Biochemist: The target is a bacterial BFN domain-containing protein: MIPVLIAGLAVDTRSQPVVILKPLDDEVGRGRILPIWIGGLEAAAIVAGLNEVSPPRPLTLDLMRDVIQSLDAEVERIEVTRLEEGTFFAEITLDTPGGERVLDARPSDAIGLSLRTGTTIWVAEEVLDRAGIVMEQDVDEEAEVAAFSEFLEHVDPEDFQG

The starting binder is a nanobody: QVQLVESGGGLVQAGGTLKLSCAASGSSINILDMAWYRQAPGKQRELVASINKYDTTDYADSVKGRFTISKDNAENTLYLRMNSLKPEDTAVYYCKALIFRGIRLGTYWGQGTQVTVSS

Where do they meet?

Structural biologist: The site includes the target's strand from Gly8 to Asp12 and the following loop residues, Thr13 and Arg14. It also takes in a hydrophobic surface with Ile20, Pro35, Trp37 and Phe88, and the stretch from Ala131 to Val139. Numbering is sequential along each chain, not by an antibody scheme. All the structures and binding effects we discuss are computed predictions, not measurements.

Biochemist: The first step is Y54N. The binder's Tyr54, in CDR2, lies against the target's Trp37, Phe88 and Ala131 and hydrogen bonds to the Pro35 backbone. Is the variant worth synthesizing for tighter binding?

Structural biologist: No, it is predicted to bind far worse, and no reliable complex emerges. Asparagine can form hydrogen bonds, but probably cannot replace a broad ring on this hydrophobic surface.

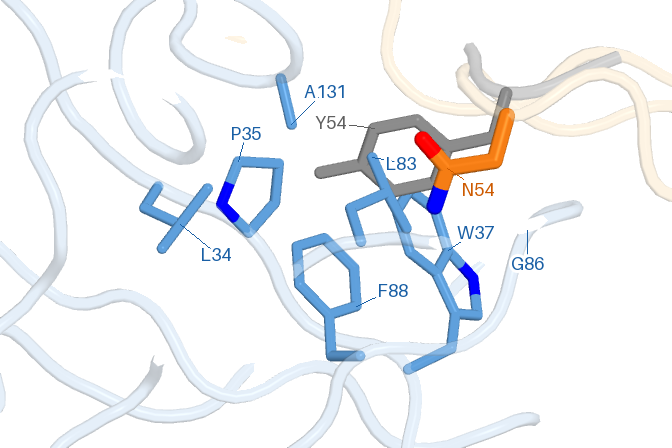
Y54N near the target's Pro35, Trp37 and Phe88, with the old side chain gray, the new one orange and target residues blue. The close-ups each come from a single predicted structure, whose polar contacts are dashed; a bond that most other predictions lack is treated as absent in the text.

Biochemist: Ala97 in the binder's CDR3 only grazes the target's Thr13. Does binding get worse or better with A97P?

Structural biologist: Much worse, by the prediction, and the binder's position becomes uncertain. So light a contact hardly explains that. Proline restricts the backbone and removes its amide hydrogen, which may distort the base of CDR3.

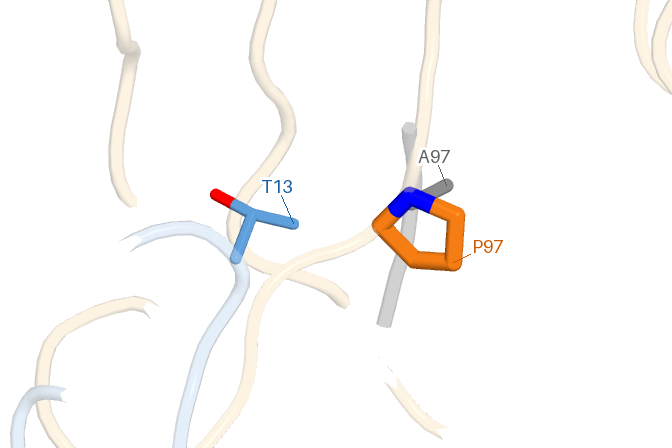
A97P, overlaid on the parent, beside the target's Thr13.

Biochemist: Further along CDR3, Arg104 rests on the target's Ala147. After R104L, does binding go down?

Structural biologist: Yes, predicted binding falls steeply, with no dependable pose. The Ala147 contact alone says little about why. The target's Asp138 and Glu144 are nearby, so the positive charge may matter.

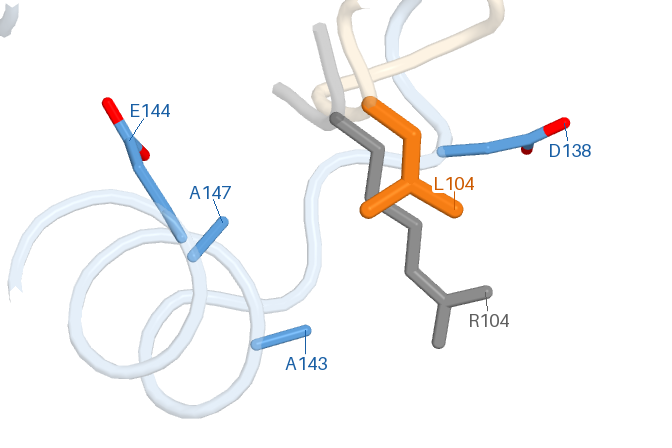
R104L with the target's Asp138, Glu144 and Ala147.

Biochemist: Back to the binder's Tyr54 and its contacts with Pro35, Trp37, Phe88 and Ala131. Which way does Y54G shift affinity?

Structural biologist: Sharply downward, in the prediction, and the binder finds no convincing placement. Glycine has no side chain to cover those target residues. As with asparagine, losing the ring is the likely cause.

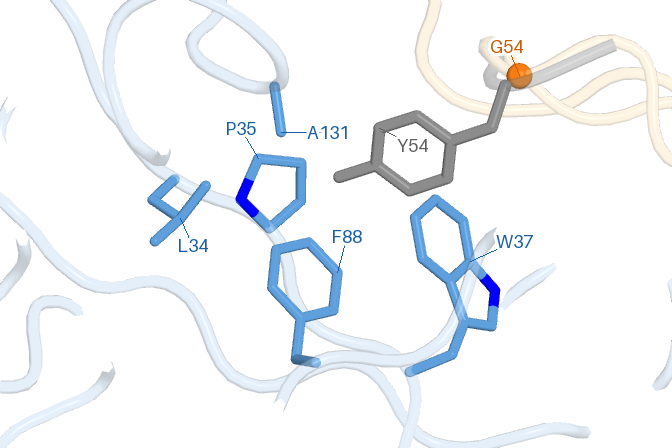
Y54G with the target's Pro35, Trp37, Phe88 and Ala131.

Biochemist: Ser50 in the binder's CDR2 touches the target's Arg14. Could S50Y boost binding?

Structural biologist: No, it is expected to weaken binding greatly, and the complex is no longer modelled with confidence. Arg14 already lies against the binder's Leu47 and forms a salt bridge with its Asp58. A tyrosine probably crowds that arrangement.

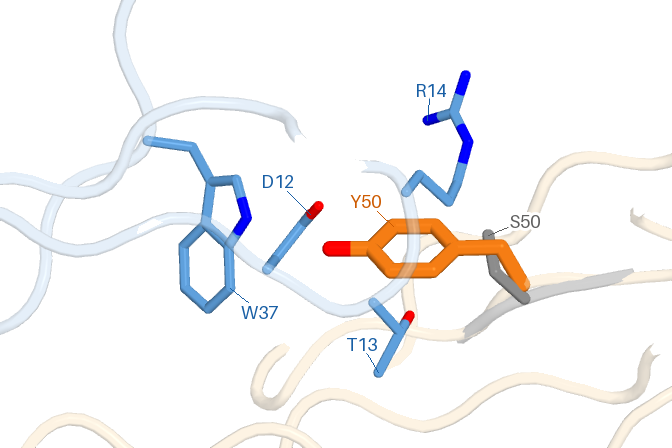
S50Y, overlaid on the parent, near the target's Thr13 and Arg14.

Biochemist: R104M is another substitution of the CDR3 arginine that touches the target's Ala147. Is it worth making?

Structural biologist: No, predicted binding is far poorer, again without a trustworthy pose. Methionine is long and flexible like arginine, but neutral like leucine. Both results suggest that hydrophobic bulk cannot replace the charged end of the side chain.

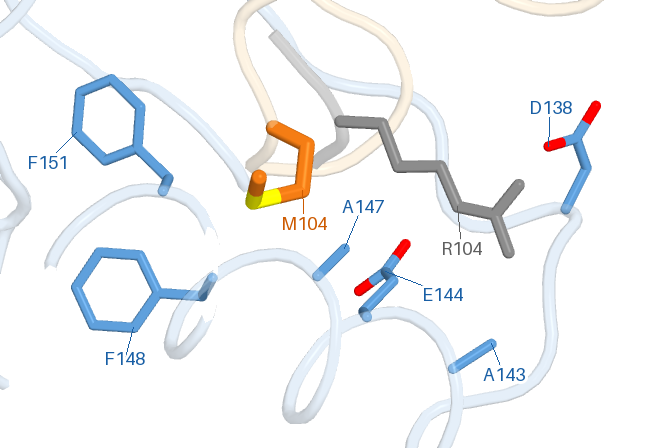
R104M with the target's Asp138, Glu144, Ala147 and Phe148.

Biochemist: Phe100 in CDR3 sits against the target's Ile20, Ile33 and Met135. Is binding worse or better with F100M?

Structural biologist: Better, as modelled, so this becomes the parent sequence. Met100 touches only Ile33 in this model, while the binder's Leu105 gains a contact with Ile20 and its Arg101 loses a salt bridge to Asp138. A flexible side chain may let the loop settle more comfortably, though the contacts alone do not explain the gain.

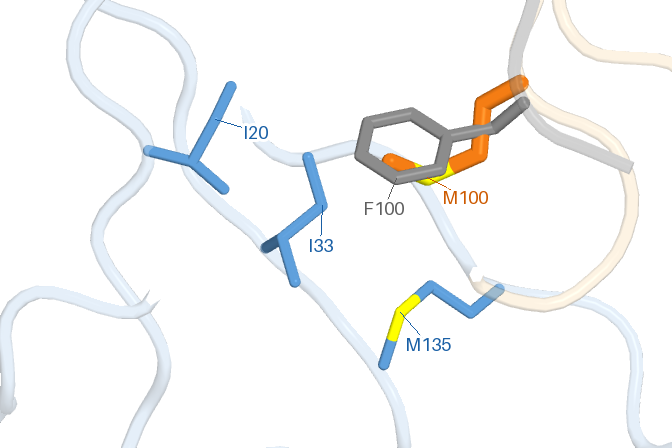
F100M with the target's Ile20, Ile33 and Met135.

Biochemist: Lys53 in CDR2 hydrogen bonds to the target's Ala131 backbone and leans on Ile133. Does K53V lower binding?

Structural biologist: No, predicted binding goes up, and the parent sequence now carries both F100M and K53V. Val53 gives up the hydrogen bond but contacts both Trp37 and Ile133, so a compact nonpolar group probably suits this spot. The binder's Asn30 also moves from Ile133 and Val134 to Met135 and the Glu136 backbone, and its Tyr54 gains packing against Pro35 as Leu32 loses it.

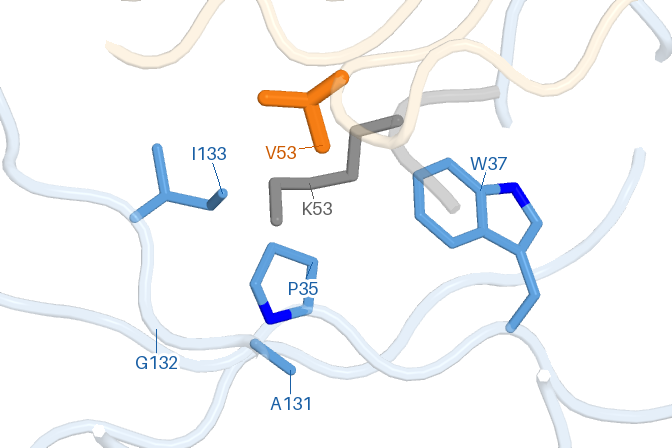
K53V with the target's Trp37, Ala131 and Ile133.

Biochemist: The binder's Thr107, in CDR3, just brushes the target's Val11 and Asp12. Predict the direction for T107E.

Structural biologist: Downward; computed affinity drops a long way. Glu107 makes only glancing contact with Asp12 and Thr13, and the binder's Asn30 loses its hydrogen bond to Glu136. Repulsion from Asp12 is a plausible cause.

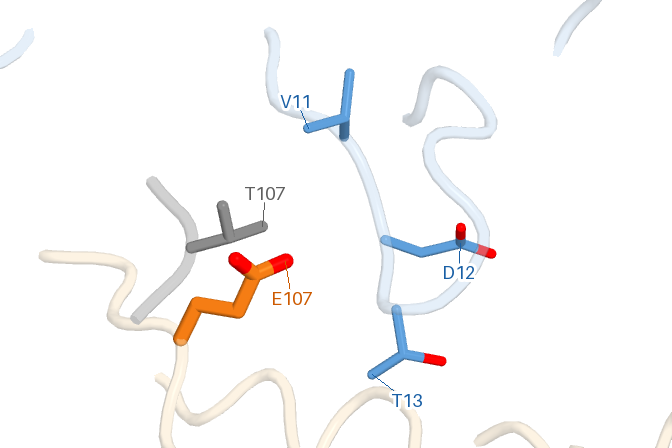
T107E with the target's Val11, Asp12 and Thr13.

Biochemist: Asp33 in the binder's CDR1 hydrogen bonds to both the side chain and backbone of the target's Thr13, and touches the like-charged Asp12. Could D33Q strengthen binding?

Structural biologist: No, it is predicted to reduce binding severely, leaving no credible pose. Glutamine removes the like charge, but it is longer and may not fit the geometry of those hydrogen bonds.

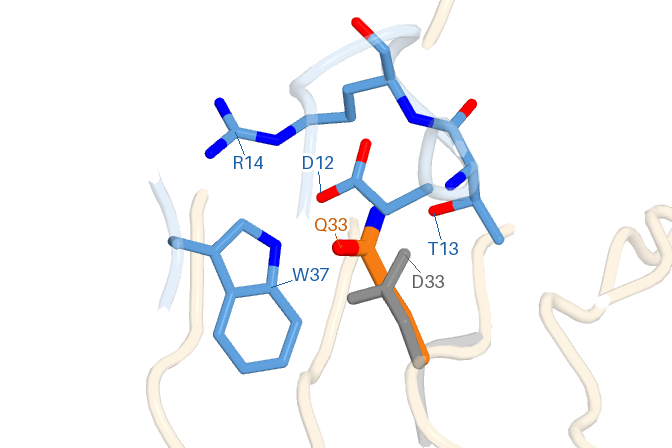
D33Q, overlaid on the parent, near the target's Asp12, Thr13 and Arg14.

Biochemist: Asn30, also in CDR1, contacts the target's Met135 and Glu136 and hydrogen bonds to the Glu136 backbone. Would N30A be worth synthesizing?

Structural biologist: No, it is expected to bind far worse, and its placement is unreliable. Alanine lacks the amide and much of the reach, so this edge of the interface may lose an anchor.

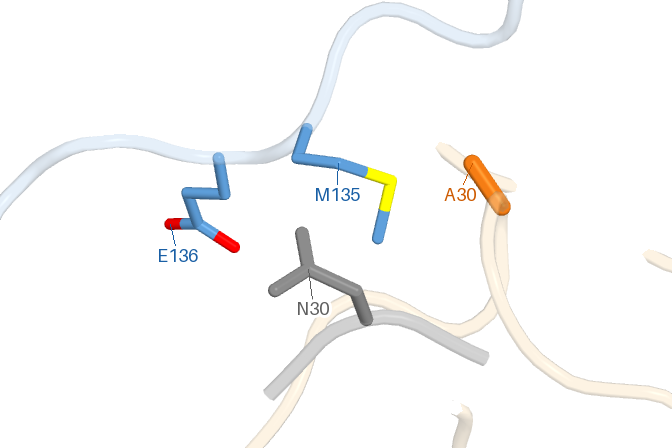
N30A, overlaid on the parent, beside the target's Met135 and Glu136.

Biochemist: In the parent sequence, Ser28 of CDR1 touches and hydrogen bonds to the target's Asp138. Worse or better with S28N?

Structural biologist: Most likely neither; predicted binding is about the same, and the parent keeps its serine. Asn28 lies against Gln137 instead. The bond to Asp138 seems dispensable, or the new contact makes up for it.

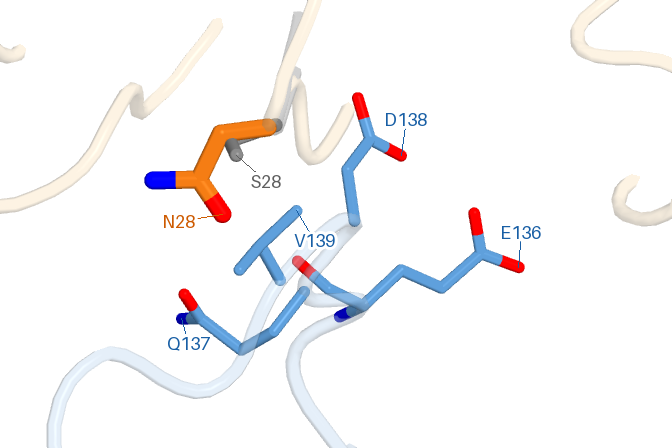
S28N with the target's Gln137 and Asp138.

Biochemist: Return to the binder's Asp33, bonded to Thr13 and close to Asp12. Does binding go down with D33N?

Structural biologist: Yes, it is predicted to go down. Asn33 keeps both hydrogen bonds to Thr13 and still touches Asp12, so the contacts do not account for it. The negative charge may help despite Asp12, perhaps because the target's Arg14 is close.

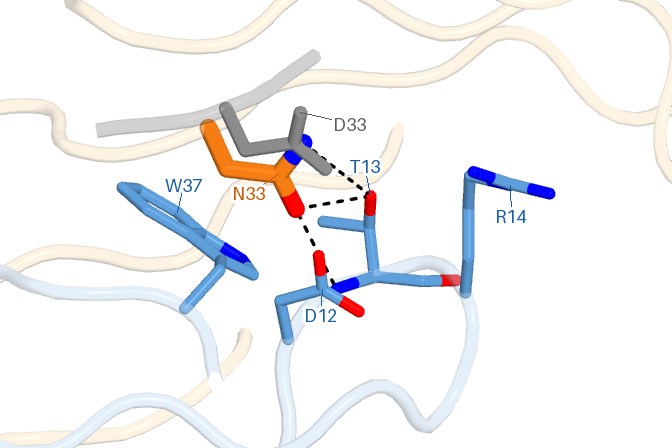
D33N with the target's Asp12, Thr13 and Arg14.

Biochemist: Leu98 in CDR3 lies against the target's Asp12. Which way does L98I move affinity?

Structural biologist: Strongly downward, by the prediction. Ile98 touches Asp12 and Thr13, and the binder gains contacts elsewhere, including a backbone hydrogen bond from its Ile103 to Glu144. But its Asn30 loses Met135 and the bond to Glu136. Branching next to the backbone may shift how the binder sits.

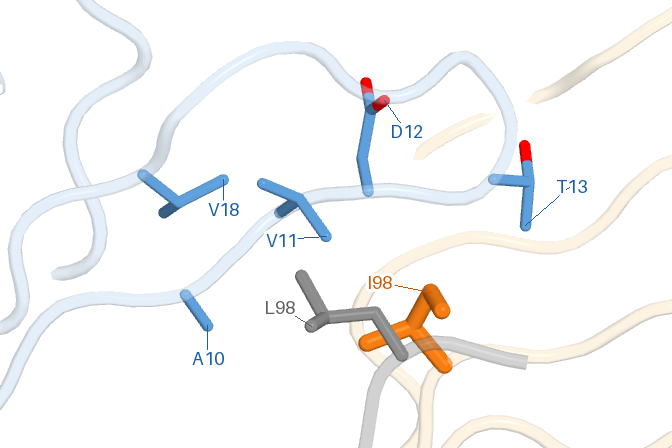
L98I with the target's Ala10, Asp12, Thr13 and Val18.

Biochemist: Could L98E, at that same leucine against Asp12, boost binding?

Structural biologist: No, modelled binding is far weaker. Glu98 also touches Asp12 and Thr13, and the binder's Asn30 again loses its bond to Glu136, although its Leu32 gains Pro35 and Trp37. Charge repulsion probably contributes, but the isoleucine result suggests that shape matters here too.

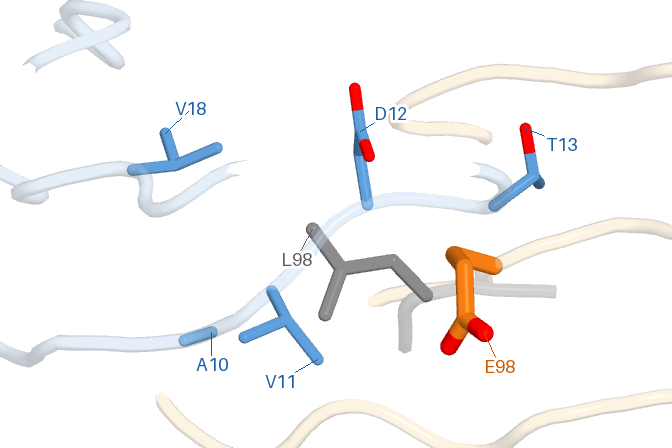
L98E with the target's Ala10, Asp12, Thr13 and Val18.

Biochemist: D33R reverses the charge of the binder's aspartate that bonds to Thr13 beside Asp12. Is that one worth making?

Structural biologist: No, it is predicted to bind far worse. The binder adopts a different pose, with Arg33 touching and hydrogen bonding to the target's Asn51. Arginine might have paired with Asp12, but is probably too long for the space beside Thr13.

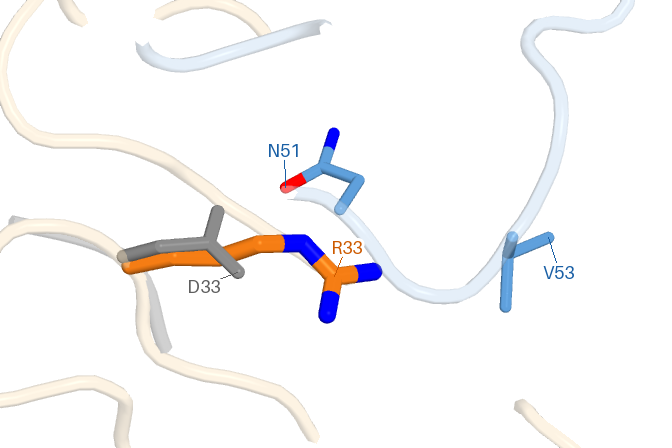
D33R, with the two binders superimposed, near the target's Asn51 and Val53.

Biochemist: The binder's Tyr54 now hydrogen bonds to the backbones of both Pro35 and Ala131, and packs against them, Trp37 and Phe88. Is Y54F worse or better?

Structural biologist: Worse, according to the prediction, though the complex still forms in the model. Phe54 keeps the packing but loses both hydrogen bonds, and the binder's Asp58 packs less closely against Arg14. Taken with asparagine and glycine, this suggests that the ring holds the pose and the hydroxyl adds to it.

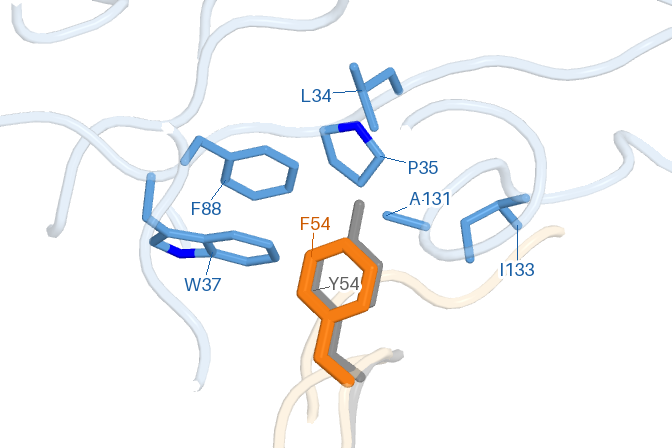
Y54F with the target's Pro35, Trp37, Phe88 and Ala131.

Biochemist: D33S puts a smaller side chain where the binder's Asp33 touches Asp12 and bonds twice to Thr13. Does binding go down?

Structural biologist: Yes, predicted binding falls. Ser33 keeps one hydrogen bond to Thr13 but loses the backbone bond and the Asp12 contact, and the binder's Lys96 also loses its bond to the Thr13 backbone. Across the substitutions here, short polar residues preserve the pose and longer ones do not, while aspartate seems to offer the best mix of length and charge.

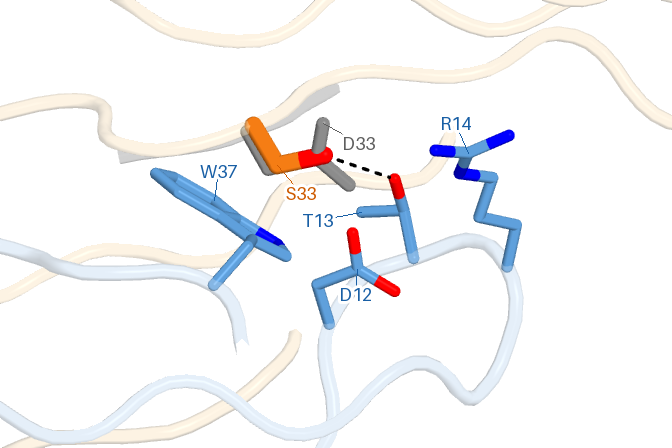
D33S with the target's Asp12, Thr13 and Arg14.

Biochemist: Which design comes out best overall?

Structural biologist: The one with F100M and K53V, which is predicted to bind far better than the start and has a confidently modelled interface: QVQLVESGGGLVQAGGTLKLSCAASGSSINILDMAWYRQAPGKQRELVASINVYDTTDYADSVKGRFTISKDNAENTLYLRMNSLKPEDTAVYYCKALIMRGIRLGTYWGQGTQVTVSS

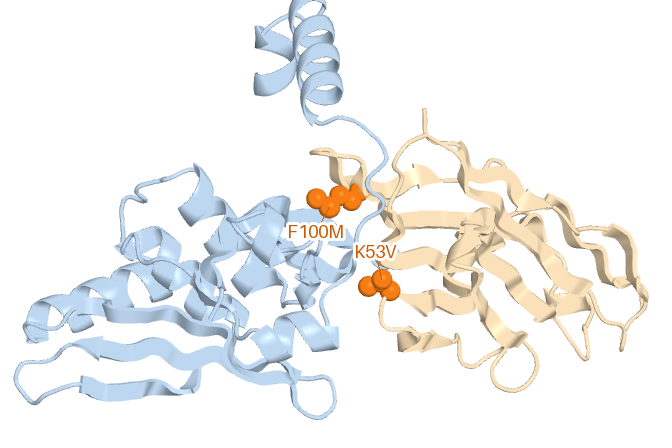
The whole final complex, with the target pale blue, the binder pale orange and the substituted side chains as orange spheres.

Biochemist: So what does this target want from a binder?

Structural biologist: The predictions favor tyrosine at binder position 54, covering the target's Trp37 and Phe88 and bonding to the Pro35 and Ala131 backbones. Beside it, they prefer valine to lysine at 53, against Trp37 and Ile133. At 100 they prefer methionine to phenylalanine, and in the final model it lies on Ile20 and Met135.

The target's Thr13 and Arg14 form a polar anchor. The binder's Asp33, Tyr37 and Lys96 hydrogen bond to Thr13, while its small Ser50 and acidic Asp58 hold Arg14. The predictions also favor keeping the binder's Asn30 for the Glu136 backbone, Leu98 for its shape and Arg104, probably for its charge. Position 28 accepts either serine or asparagine.

They argue against bulk at binder positions 33 and 50, proline at 97, isoleucine at 98, and glutamate at 98 or 107, both near the target's Asp12.